Fitting an antibody to a helical face of a HEPN domain

The chemical problem at this site was how to cover greasy side chains while satisfying the charged ones around them. The target, a HEPN domain-containing protein from Acidianus, offered helices on which leucines and phenylalanines lay among acidic and basic residues. The binder was an antibody Fv. Every structure and binding outcome here was computed, and none was measured in an assay.

Target sequence: MNTSSLASEFILRSLRNLKEAREAYDDGDKYYTLIRLNECLSNISNAILALYGVYLIEGDPISSLGYLIETRDLDEKSKSLILEIQELERNINVINYFDESSLKSPSVLARDKDLGSFLEKVTKIFEIVQNIFDEFHP

Starting design: VH: DVKLVESGGGLVKPGGSLKLSCAASGFAFHIRWMSWVRQTPEKRLEWVAIIQHDGGEKYYSDSVKGRFTISRDNAKNTLYLQMSSLKSEDTAMYYCTRAGVGLGGYYYIDYWGQGTSVTVSS VL: DIQMTQSPASLSASVGETVTITCRASGNIRSALAWYQQKQGKSPQLLVYNANYLKDGVPSRFSGSGSGTQYSLKINSLQPEDFGSYYCQHYYSYPWTFGGGTKLEIK

Here is the predicted structure of the unmutated complex.
């Protein structure tokens, strides 16, 4: 399997995650909305890594995007995209953001306003990555 | 640049058949959902059919269900519409369209072809 | 099935005017709405998706708005190239349906 074929599989997985996140959002399931969005960003990140010939056996693909910034000659748009993915993941990953002072669960911490904004941002990121993939596959 | 070029339109008698083709270039065809939309002589736009990137899912408008078949050949970057049992109300300009991914993974039309004309007349 | 009701069916306006075209959906489409422009003799082109996202390259004098069942396309300071037909379309569910169109003509 070449890197283009691997990248396309990750892109298609991320598209399924995005649809599942929207379905969870429409159903009012805040926790699964966030889980599906995080999975979407992980698959997007693996697609980017695969385009540059990097694939992970284990580890976090989102944090591994920093490897590309340090080891490849990326243009400013690609660097900005990677940083945005990483920042957005930190905001989406409610499992990592436990509020000890209130002892609230991830479901209680999620808000509808934040979820809508996250859906919009992840959708935009997906569009950008799909366009990058199109440039690799004329 | 995204390019969608339809062909195969023409004049056909009621009850006849016609197969439309759409040659795609400038993008990764094999990961995109594709669709057909038609424009009637009255200038109404009507969705006809949509097909998943690998051909696994297909959806049709009620007006063409059972008569039209959407298909694709990813090796040739080509979308097809097989039309049969044609009626006068099928007379339209047929557009090949590419789907973009909208908010929450819903599909919208981000590019249209130039169209191919189908006239169903005795 | 969700039906789109677009108004007005035709509209006359002068260069420099501001116009608004509206679409009403028969059910909540959750901003899964696009606007297309079709100039005489050409295929439609995307202007707006997700109700208010402007496609790259579309002039900022175009704006979309709305939510739920009510949506609008606003064109500020009309230019000669803006005359033509406009269509809304929902993509929330199958079947996709279009509004009836608005023909924008020079006064």
């Amino acid at each position: 399997m070449n890197t283009s074929s691997l990248a396309s599989e990750f892109i298609l997985r991320s598209l399924r995650n995005l649809k599942e996140a929207r379905e969870a959002y429409d159903d009012g399931d805040k926790y699964y909305t966030l889980i599906r969005l995080n999975e979407c960003l992980s698959n997007i990140s693996n697609a980017i890594l695969a385009l540059y010939g990097v694939y992970l056996i284990e580890g976090d693909p989102i944090s591994s995007l920093g490897y590309l910034i340090e080891t490849r000659d990326l243009d400013e748009k690609s660097k900005s995209l990677i940083l945005e993915i990483q920042e957005l993941e930190r905001n989406i990953n409610v499992i990592n953001y436990f509020d000890e002072s209130s002892l609230k669960s991830p479901s209680v911490l999620a808000r509808d306003k934040d979820l809508g904004s996250f859906l919009e941002k992840v959708t935009k990121i997906f569009e950008i990555v799909q366009n990058i993939f199109d440039e690799f596959h004329p | 640049d995204v390019k969608l070029v339809e062909s195969g339109g023409g004049l056909v008698k009621p009850g006849g058949s016609l197969k439309l083709s759409c040659a795609a270039s400038g993008f990764a065809f094999h990961i995109r959902w594709m669709s057909w939309v038609r424009q009637t002589p009255e200038k109404r736009l009507e969705w006809v059919a949509i097909i998943q990137h690998d051909g696994g899912e297909k959806y049709y408008s009620d007006s063409v269900k059972g008569r039209f078949t959407i298909s694709r050949d990813n090796a040739k970057n080509t979308l097809y519409l097989q039309m049969s049992s044609l009626k006068s109300e099928d007379t339209a300009m047929y557009y090949c369209t590419r789907a973009g991914v909208g908010l929450g993974g819903y599909y919208y039309i981000d590019y249209w072809g130039q169209g191919t004309s189908v006239t169903v007349s005795s | 099935d969700i039906q789109m009701t677009q108004s007005p069916a035709s509209l006359s306006a002068s260069v420099g005017e501001t116009v608004t075209i509206t679409c009403r959906a028969s059910g909540n489409i959750r901003s899964a709405l696009a606007w297309y422009q079709q100039k005489q003799g050409k295929s439609p082109q995307l202007l707006v998706y997700n109700a208010n996202y402007l496609k790259d390259g579309v002039p900022s004098r175009f704006s979309g708005s709305g939510s739920g069942t009510q949506y609008s396309l606003k064109i500020n300071s009309l230019q000669p190239e803006d005359f033509g037909s406009y269509y809304c379309q929902h993509y929330y569910s199958y079947p996709w349906t279009f509004g009836g169109g608005t023909k924008l003509e020079i006064k």

Numbering runs sequentially along each chain rather than by an antibody scheme. Binder residues are marked heavy or light, and all others belong to the target. The starting design served initially as the best design so far.

Variant 1. Heavy p.Gly102Ser + heavy p.Leu103Ala + heavy p.Tyr107Leu + light p.Tyr53Arg. In CDR-H3, heavy Gly102 had grazed Thr123, heavy Leu103 had rested on Leu119 and Glu120, and heavy Tyr107 on Leu15. Light Tyr53 had hydrogen-bonded to Glu120. Built from the starting design, this variant was predicted to be the weaker binder. It yielded no reliable pose, so contacts could not explain the loss.

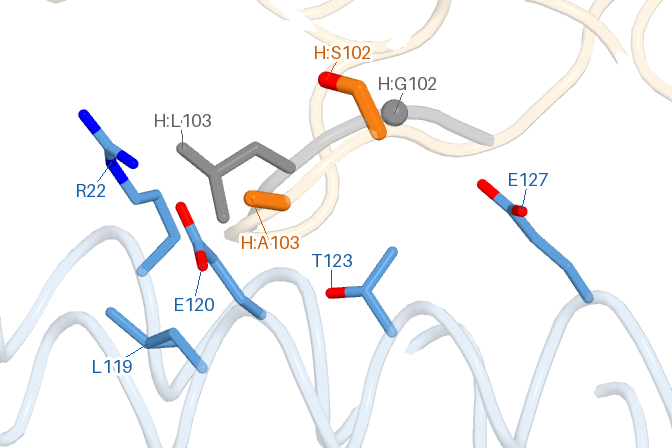
Heavy p.Leu103Ala + heavy p.Gly102Ser near target Leu119, Glu120 and Thr123, with old side chains gray, new ones orange and target residues blue. In every panel, a dashed line is a polar contact in that particular model; the text counts only contacts that most of the models share.

Variant 2. Heavy p.Ile31Thr + light p.Tyr53Arg. Heavy Ile31, in CDR-H1, had nestled among Ser8, Ile11, Leu12 and Phe133, while light Tyr53 had met Glu120. Set against the starting design, this was modelled as a roughly equivalent binder and was not kept. The threonine retained Leu12 and hydrogen-bonded to Gln130, which lost its bond to heavy Arg32. Light Arg53 formed a salt bridge with Glu120 but approached the like-charged Lys124. Gains and losses may have cancelled.

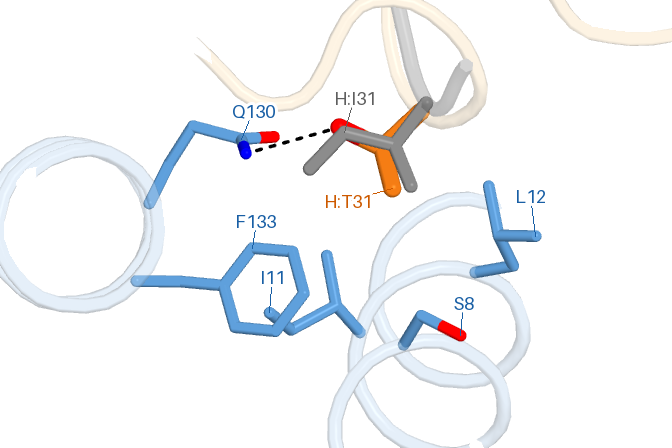
Heavy p.Ile31Thr beside target Leu12, Gln130 and Phe133.

Variant 3. Heavy p.Ala28His + heavy p.Arg32Leu. Heavy Ala28 had touched Phe133 and bonded through its backbone to Asp134. Heavy Arg32 had hydrogen-bonded to Gln130 and paired with Asp134. Predicted affinity worsened sharply, and no dependable pose emerged. Leucine can make neither polar interaction, a plausible cause, although the larger histidine may also have crowded its site.

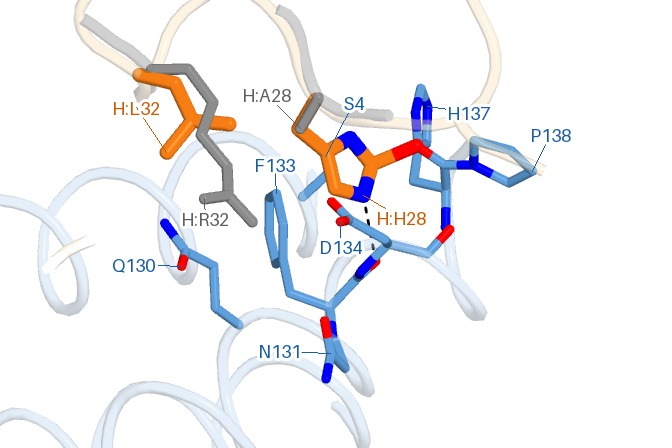
Heavy p.Ala28His + heavy p.Arg32Leu near target Gln130, Phe133 and Asp134.

Variant 4. Heavy p.Phe27Val + heavy p.Ile31Phe + heavy p.Arg32Lys + light p.Tyr53Phe. Heavy Phe27 had lain against Asp134, heavy Ile31 against the Leu12 and Phe133 patch, and heavy Arg32 against Gln130 and Asp134. Light Tyr53 had bonded to Glu120. This was computed to be much the weaker binder, with its placement uncertain. Keeping a positive charge at heavy position 32 was apparently not enough in this company.

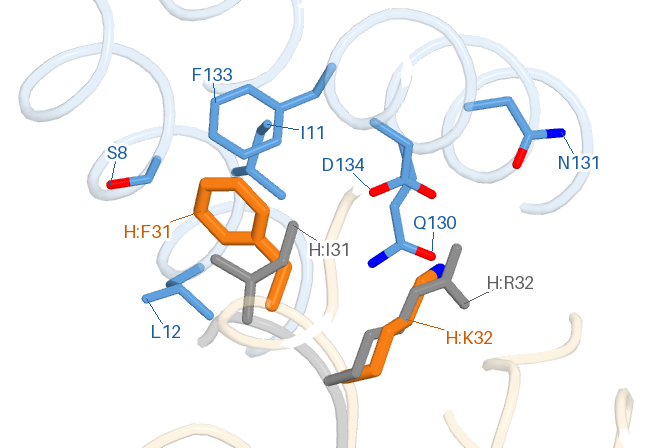
Heavy p.Ile31Phe + heavy p.Arg32Lys, overlaid on the earlier pose, near target Leu12, Gln130 and Asp134.

Variant 5. Heavy p.Tyr107Leu + light p.Tyr53Arg. The heavy tyrosine had leaned on Leu15 and the light one on Glu120. Against the starting design, this was predicted to be a far stronger binder, and it became the best design so far. Heavy Leu107 only brushed Leu15 and Lys19, and light Arg53 paired with Glu120. Light Arg30 gained a salt bridge to Asp26, while heavy Arg98 lost its bridge to Asp134. The smaller leucine may have let the loops settle differently. Variant 1 had contained both substitutions, which implicated its additional changes at heavy positions 102 and 103.

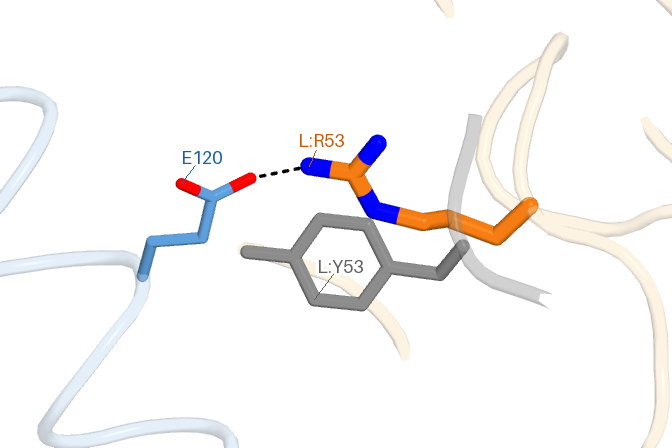
Light p.Tyr53Arg beside target Glu120.

Variant 6. Heavy p.His53Tyr + heavy p.Gly104Phe + light p.Arg30Tyr + light p.Arg53Glu. Heavy His53 had touched Leu12, and the backbone of heavy Gly104 had bonded to Thr123. The light arginines had paired with Asp26 and Glu120, respectively. Modelled affinity fell steeply from variant 5. Heavy Tyr53 added Leu15, and light Tyr30 lost contact. Light Glu53 paired with Lys124 but sat near the like-charged Glu127. Heavy Phe104 met Gly116 and Leu119 without the backbone bond, suggesting that its bulk had displaced the loop.

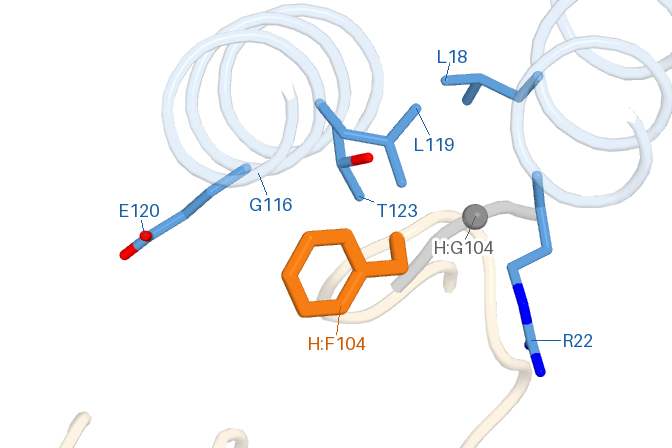
Heavy p.Gly104Phe near target Gly116, Leu119 and Thr123.

Variant 7. Heavy p.Arg32Ile + heavy p.Gly104Ile. The arginine had held Gln130 and Asp134, and the glycine had bonded to Thr123. Built from variant 5, this was expected to be the weaker binder by far. No convincing pose was found. One isoleucine removed a charge and the other put a branched side chain where there had been none, so either could have been responsible.

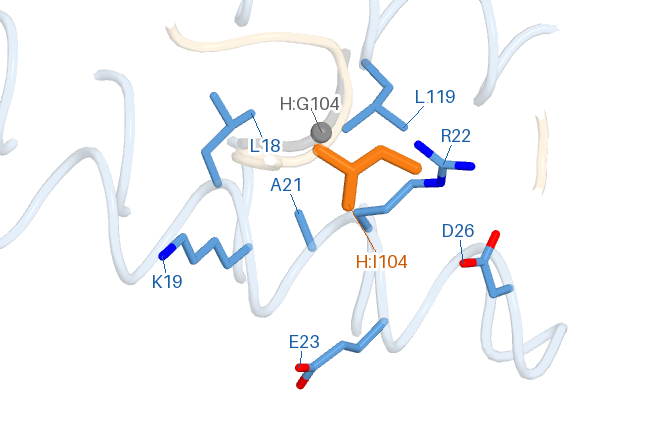
Heavy p.Gly104Ile, overlaid on the earlier pose, near target Leu18, Arg22 and Leu119.

Variant 8. Heavy p.Ile31Thr + heavy p.Gln52Glu + heavy p.Leu107Tyr + light p.Ser93Asn. Heavy Ile31 had contacted Ser8, Gln130 and Phe133, heavy Gln52 had touched Leu12, and heavy Leu107 had skimmed Leu15 and Lys19. Light Ser93 had no regular partner. Compared with variant 5, this was a much weaker binder in the model. Heavy Thr31 met Leu12 and Gln130, heavy Tyr107 returned to Leu15, and heavy Glu52 and light Asn93 made no lasting contact. Salt bridges appeared at Lys19 and Asp134, but heavy Gly104 lost its bond to Thr123. Undoing the leucine may have contributed.

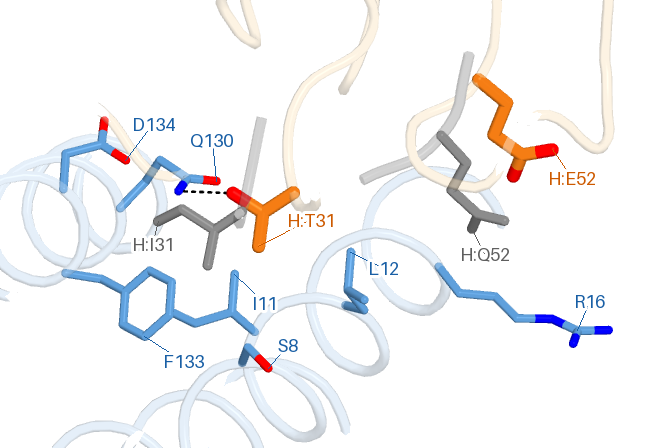
Heavy p.Ile31Thr + heavy p.Gln52Glu near target Leu12, Gln130 and Phe133.

Variant 9. Heavy p.Asp54Leu + light p.Arg30Thr + light p.Tyr49Trp + light p.Arg53Leu. Heavy Asp54 had grazed Leu12, and light Tyr49, a framework residue, had grazed Glu127. The light arginines had engaged Asp26 and Glu120. Predicted affinity worsened relative to variant 5. Heavy Leu54 reached Ser8, light Trp49 remained marginal, and both arginine replacements lost contact. The bond from heavy Gly104 to Thr123 disappeared again, perhaps signalling a less favorable seating of CDR-H3.

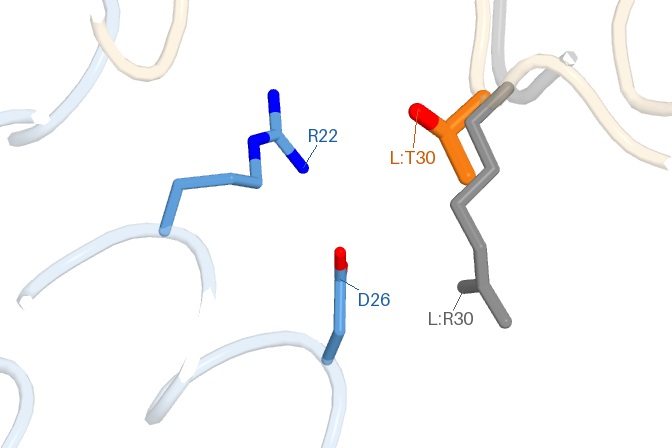
Light p.Arg30Thr near target Arg22 and Asp26.

Variant 10. Heavy p.Ile31Val + heavy p.Leu103Asn + light p.Arg30Gly + light p.Arg53Asn. Heavy Ile31 had met Ser8, Gln130 and Phe133. Heavy Leu103 had covered Leu119 and Glu120, with a backbone bond to Arg22. The light arginines had bridged to Asp26 and Glu120. Built from variant 5, this was predicted to be the stronger binder and became the best design so far. Heavy Val31 fitted against Ser8, Leu12 and Phe133, heavy Asn103 stayed on Glu120, and heavy Phe27 regained Asp134. Neither new light residue held the target, so those salt bridges were dispensable here, perhaps because exposed ion pairs gain little over hydration. No single substitution could be credited.

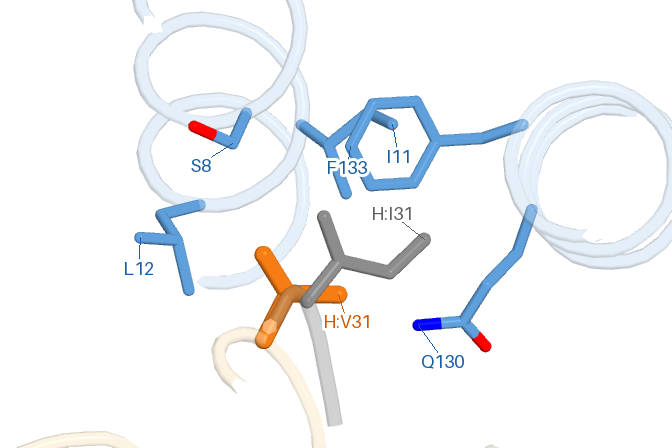
Heavy p.Ile31Val among target Ser8, Leu12 and Phe133.

Variant 11. Heavy p.His53Phe + light p.Tyr49Arg. The histidine had rested on Leu12, and the tyrosine had hydrogen-bonded to Glu127. Set against variant 10, this was computed to bind far more weakly. Heavy Phe53 touched Ile11 and Leu12, and light Arg49 paired with Glu127. However, heavy Val31 left Leu12 and heavy Gly104 lost a backbone bond to Arg22. The attractive new contacts seemed to have come at the expense of the surrounding fit.

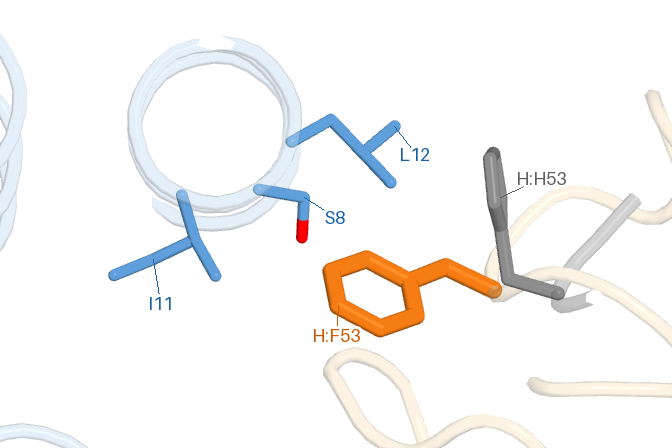
Heavy p.His53Phe beside target Ile11 and Leu12.

Variant 12. Heavy p.Arg32Lys + heavy p.Gly102Ser. The arginine had bonded to both Gln130 and Asp134, while the glycine had lightly touched Thr123 and Glu127. Expected affinity dropped greatly from variant 10, and the pose was unresolved. Lysine lacks the broad guanidinium group that readily serves two partners, but the serine was an equally possible culprit.

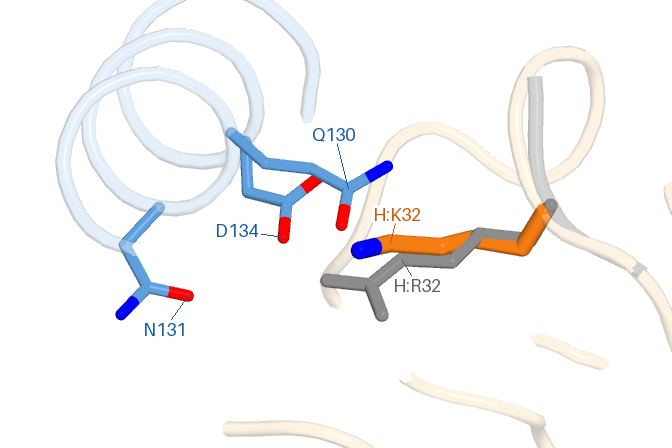
Heavy p.Arg32Lys, overlaid on the earlier pose, near target Gln130 and Asp134.

Variant 13. Heavy p.Arg32Ser + heavy p.His53Phe + heavy p.Gly105Leu + light p.Tyr49Phe. Heavy Arg32 had held Gln130 and Asp134, heavy His53 had touched Leu12, and light Tyr49 had bonded to Glu127. Heavy Gly105 had skirted Leu15, Leu18, Lys19 and Thr123. Made from variant 10, this was much the weaker binder by prediction and could not be placed reliably. Lost polar groups and crowding at heavy position 105 were both plausible causes.

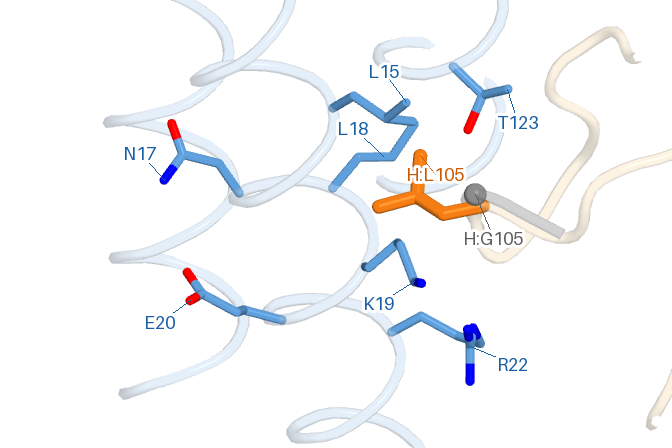
Heavy p.Gly105Leu, overlaid on the earlier pose, near target Leu15, Leu18 and Lys19.

Variant 14. Heavy p.Gly102Ser + heavy p.Tyr106Gly. The glycine had grazed Thr123 and Glu127, and the tyrosine had lain against Arg22. Relative to variant 10, this was modelled as a far weaker binder. Heavy Ser102 made the same faint contacts, heavy Gly106 made no stable ones, and heavy Gly104 lost its bond to Arg22. The ring may have held that arginine in place, although the serine could also have altered the loop.

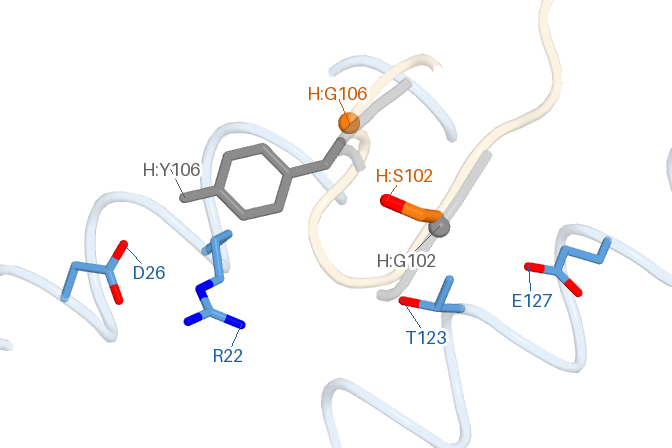
Heavy p.Gly102Ser + heavy p.Tyr106Gly near target Arg22, Thr123 and Glu127.

Variant 15. Heavy p.Arg32Tyr + heavy p.Val101Tyr + heavy p.Gly104Leu + heavy p.Gly105Asn. Heavy Arg32 had engaged Gln130 and Asp134, and heavy Val101 had sat against Leu15 and Phe126. Heavy Gly104 had bonded to Arg22 and Thr123, with heavy Gly105 passing near Leu18. Computed affinity worsened markedly from variant 10, with no trustworthy pose. The enlarged CDR-H3 may not have fitted, and the arginine's charge was gone too.

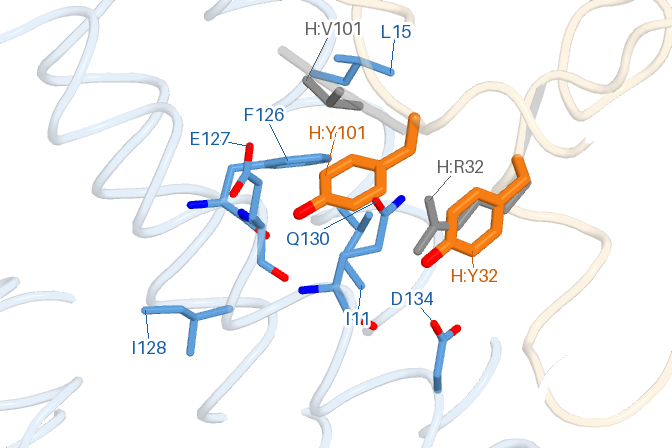
Heavy p.Val101Tyr + heavy p.Arg32Tyr, overlaid on the earlier pose, near target Leu15, Phe126 and Asp134.

Variant 16. Heavy p.Gly26Ile + heavy p.Gly102Asn. The first glycine had just reached Pro138, and the second Thr123 and Glu127. Built from variant 10, this was predicted to be by far the weaker binder, and it found no secure placement. Such faint contacts explained little, but glycine allows backbone angles that other residues resist, and either loop may have needed them.

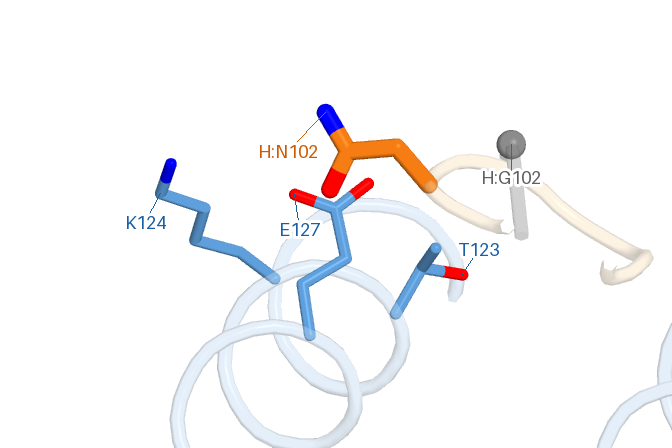
Heavy p.Gly102Asn, overlaid on the earlier pose, near target Thr123, Lys124 and Glu127.

Variant 17. Heavy p.His30Glu + heavy p.Gly102Phe + heavy p.Asn103Ala + heavy p.Gly104Leu. Heavy His30 had rested on Phe133, heavy Gly102 had brushed Thr123 and Glu127, heavy Asn103 had met Glu120, and heavy Gly104 had bonded to Arg22 and Thr123. Against variant 10, this was expected to bind much more weakly. Its pose was undetermined, though large side chains replacing the glycines could well have obstructed the loop's approach.

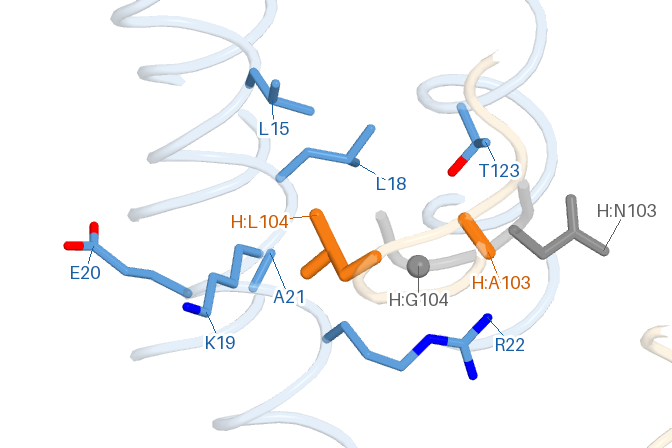
Heavy p.Gly104Leu + heavy p.Asn103Ala near target Leu18, Arg22 and Thr123.

The best design overall was variant 10, which differed from the start by heavy p.Ile31Val + heavy p.Leu103Asn + heavy p.Tyr107Leu + light p.Arg30Gly + light p.Tyr53Asn. It was predicted to bind far better than the starting design, with moderate confidence in the modelled interface.

Final design: VH: DVKLVESGGGLVKPGGSLKLSCAASGFAFHVRWMSWVRQTPEKRLEWVAIIQHDGGEKYYSDSVKGRFTISRDNAKNTLYLQMSSLKSEDTAMYYCTRAGVGNGGYLYIDYWGQGTSVTVSS VL: DIQMTQSPASLSASVGETVTITCRASGNIGSALAWYQQKQGKSPQLLVYNANNLKDGVPSRFSGSGSGTQYSLKINSLQPEDFGSYYCQHYYSYPWTFGGGTKLEIK

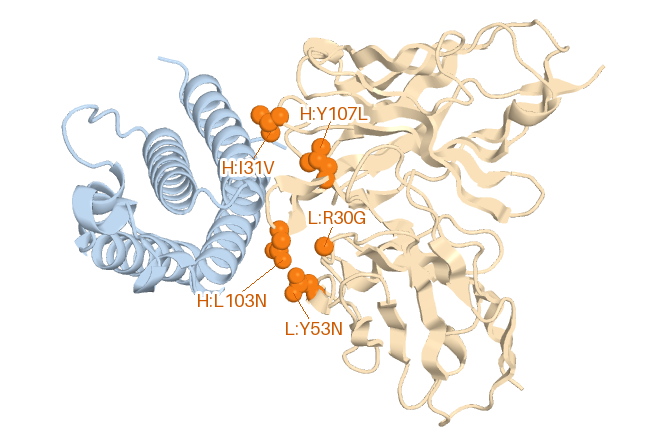
The whole final complex, with the target pale blue, the binder pale orange and side chains differing from the start as orange spheres.

What did this target want? Since substitutions always came in groups, the lessons are inferences. The predictions favored arginine at heavy position 32, engaging Gln130 and Asp134, with heavy Arg98 and the backbone of heavy Ala28 also meeting that aspartate. They favored compact hydrophobic side chains, with heavy Val31 on Leu12 and Phe133, heavy Val101 on Leu15 and Phe126, and leucine at heavy position 107. Heavy His30 and heavy His53 flanked the hydrophobic patch, heavy Tyr106 covered Arg22, and light Tyr49 offered Glu127 a hydroxyl.

The predictions also favored glycine at heavy positions 102, 104 and 105, letting the backbone of heavy Gly104 reach Arg22 and Thr123, while heavy position 103 accepted a polar asparagine. Salt bridges from the light chain to Asp26 and Glu120 appeared optional. What they argued against was replacing heavy Arg32, even with lysine, adding side chains to those glycines, or pursuing new contacts that unsettled the fit of CDR-H3.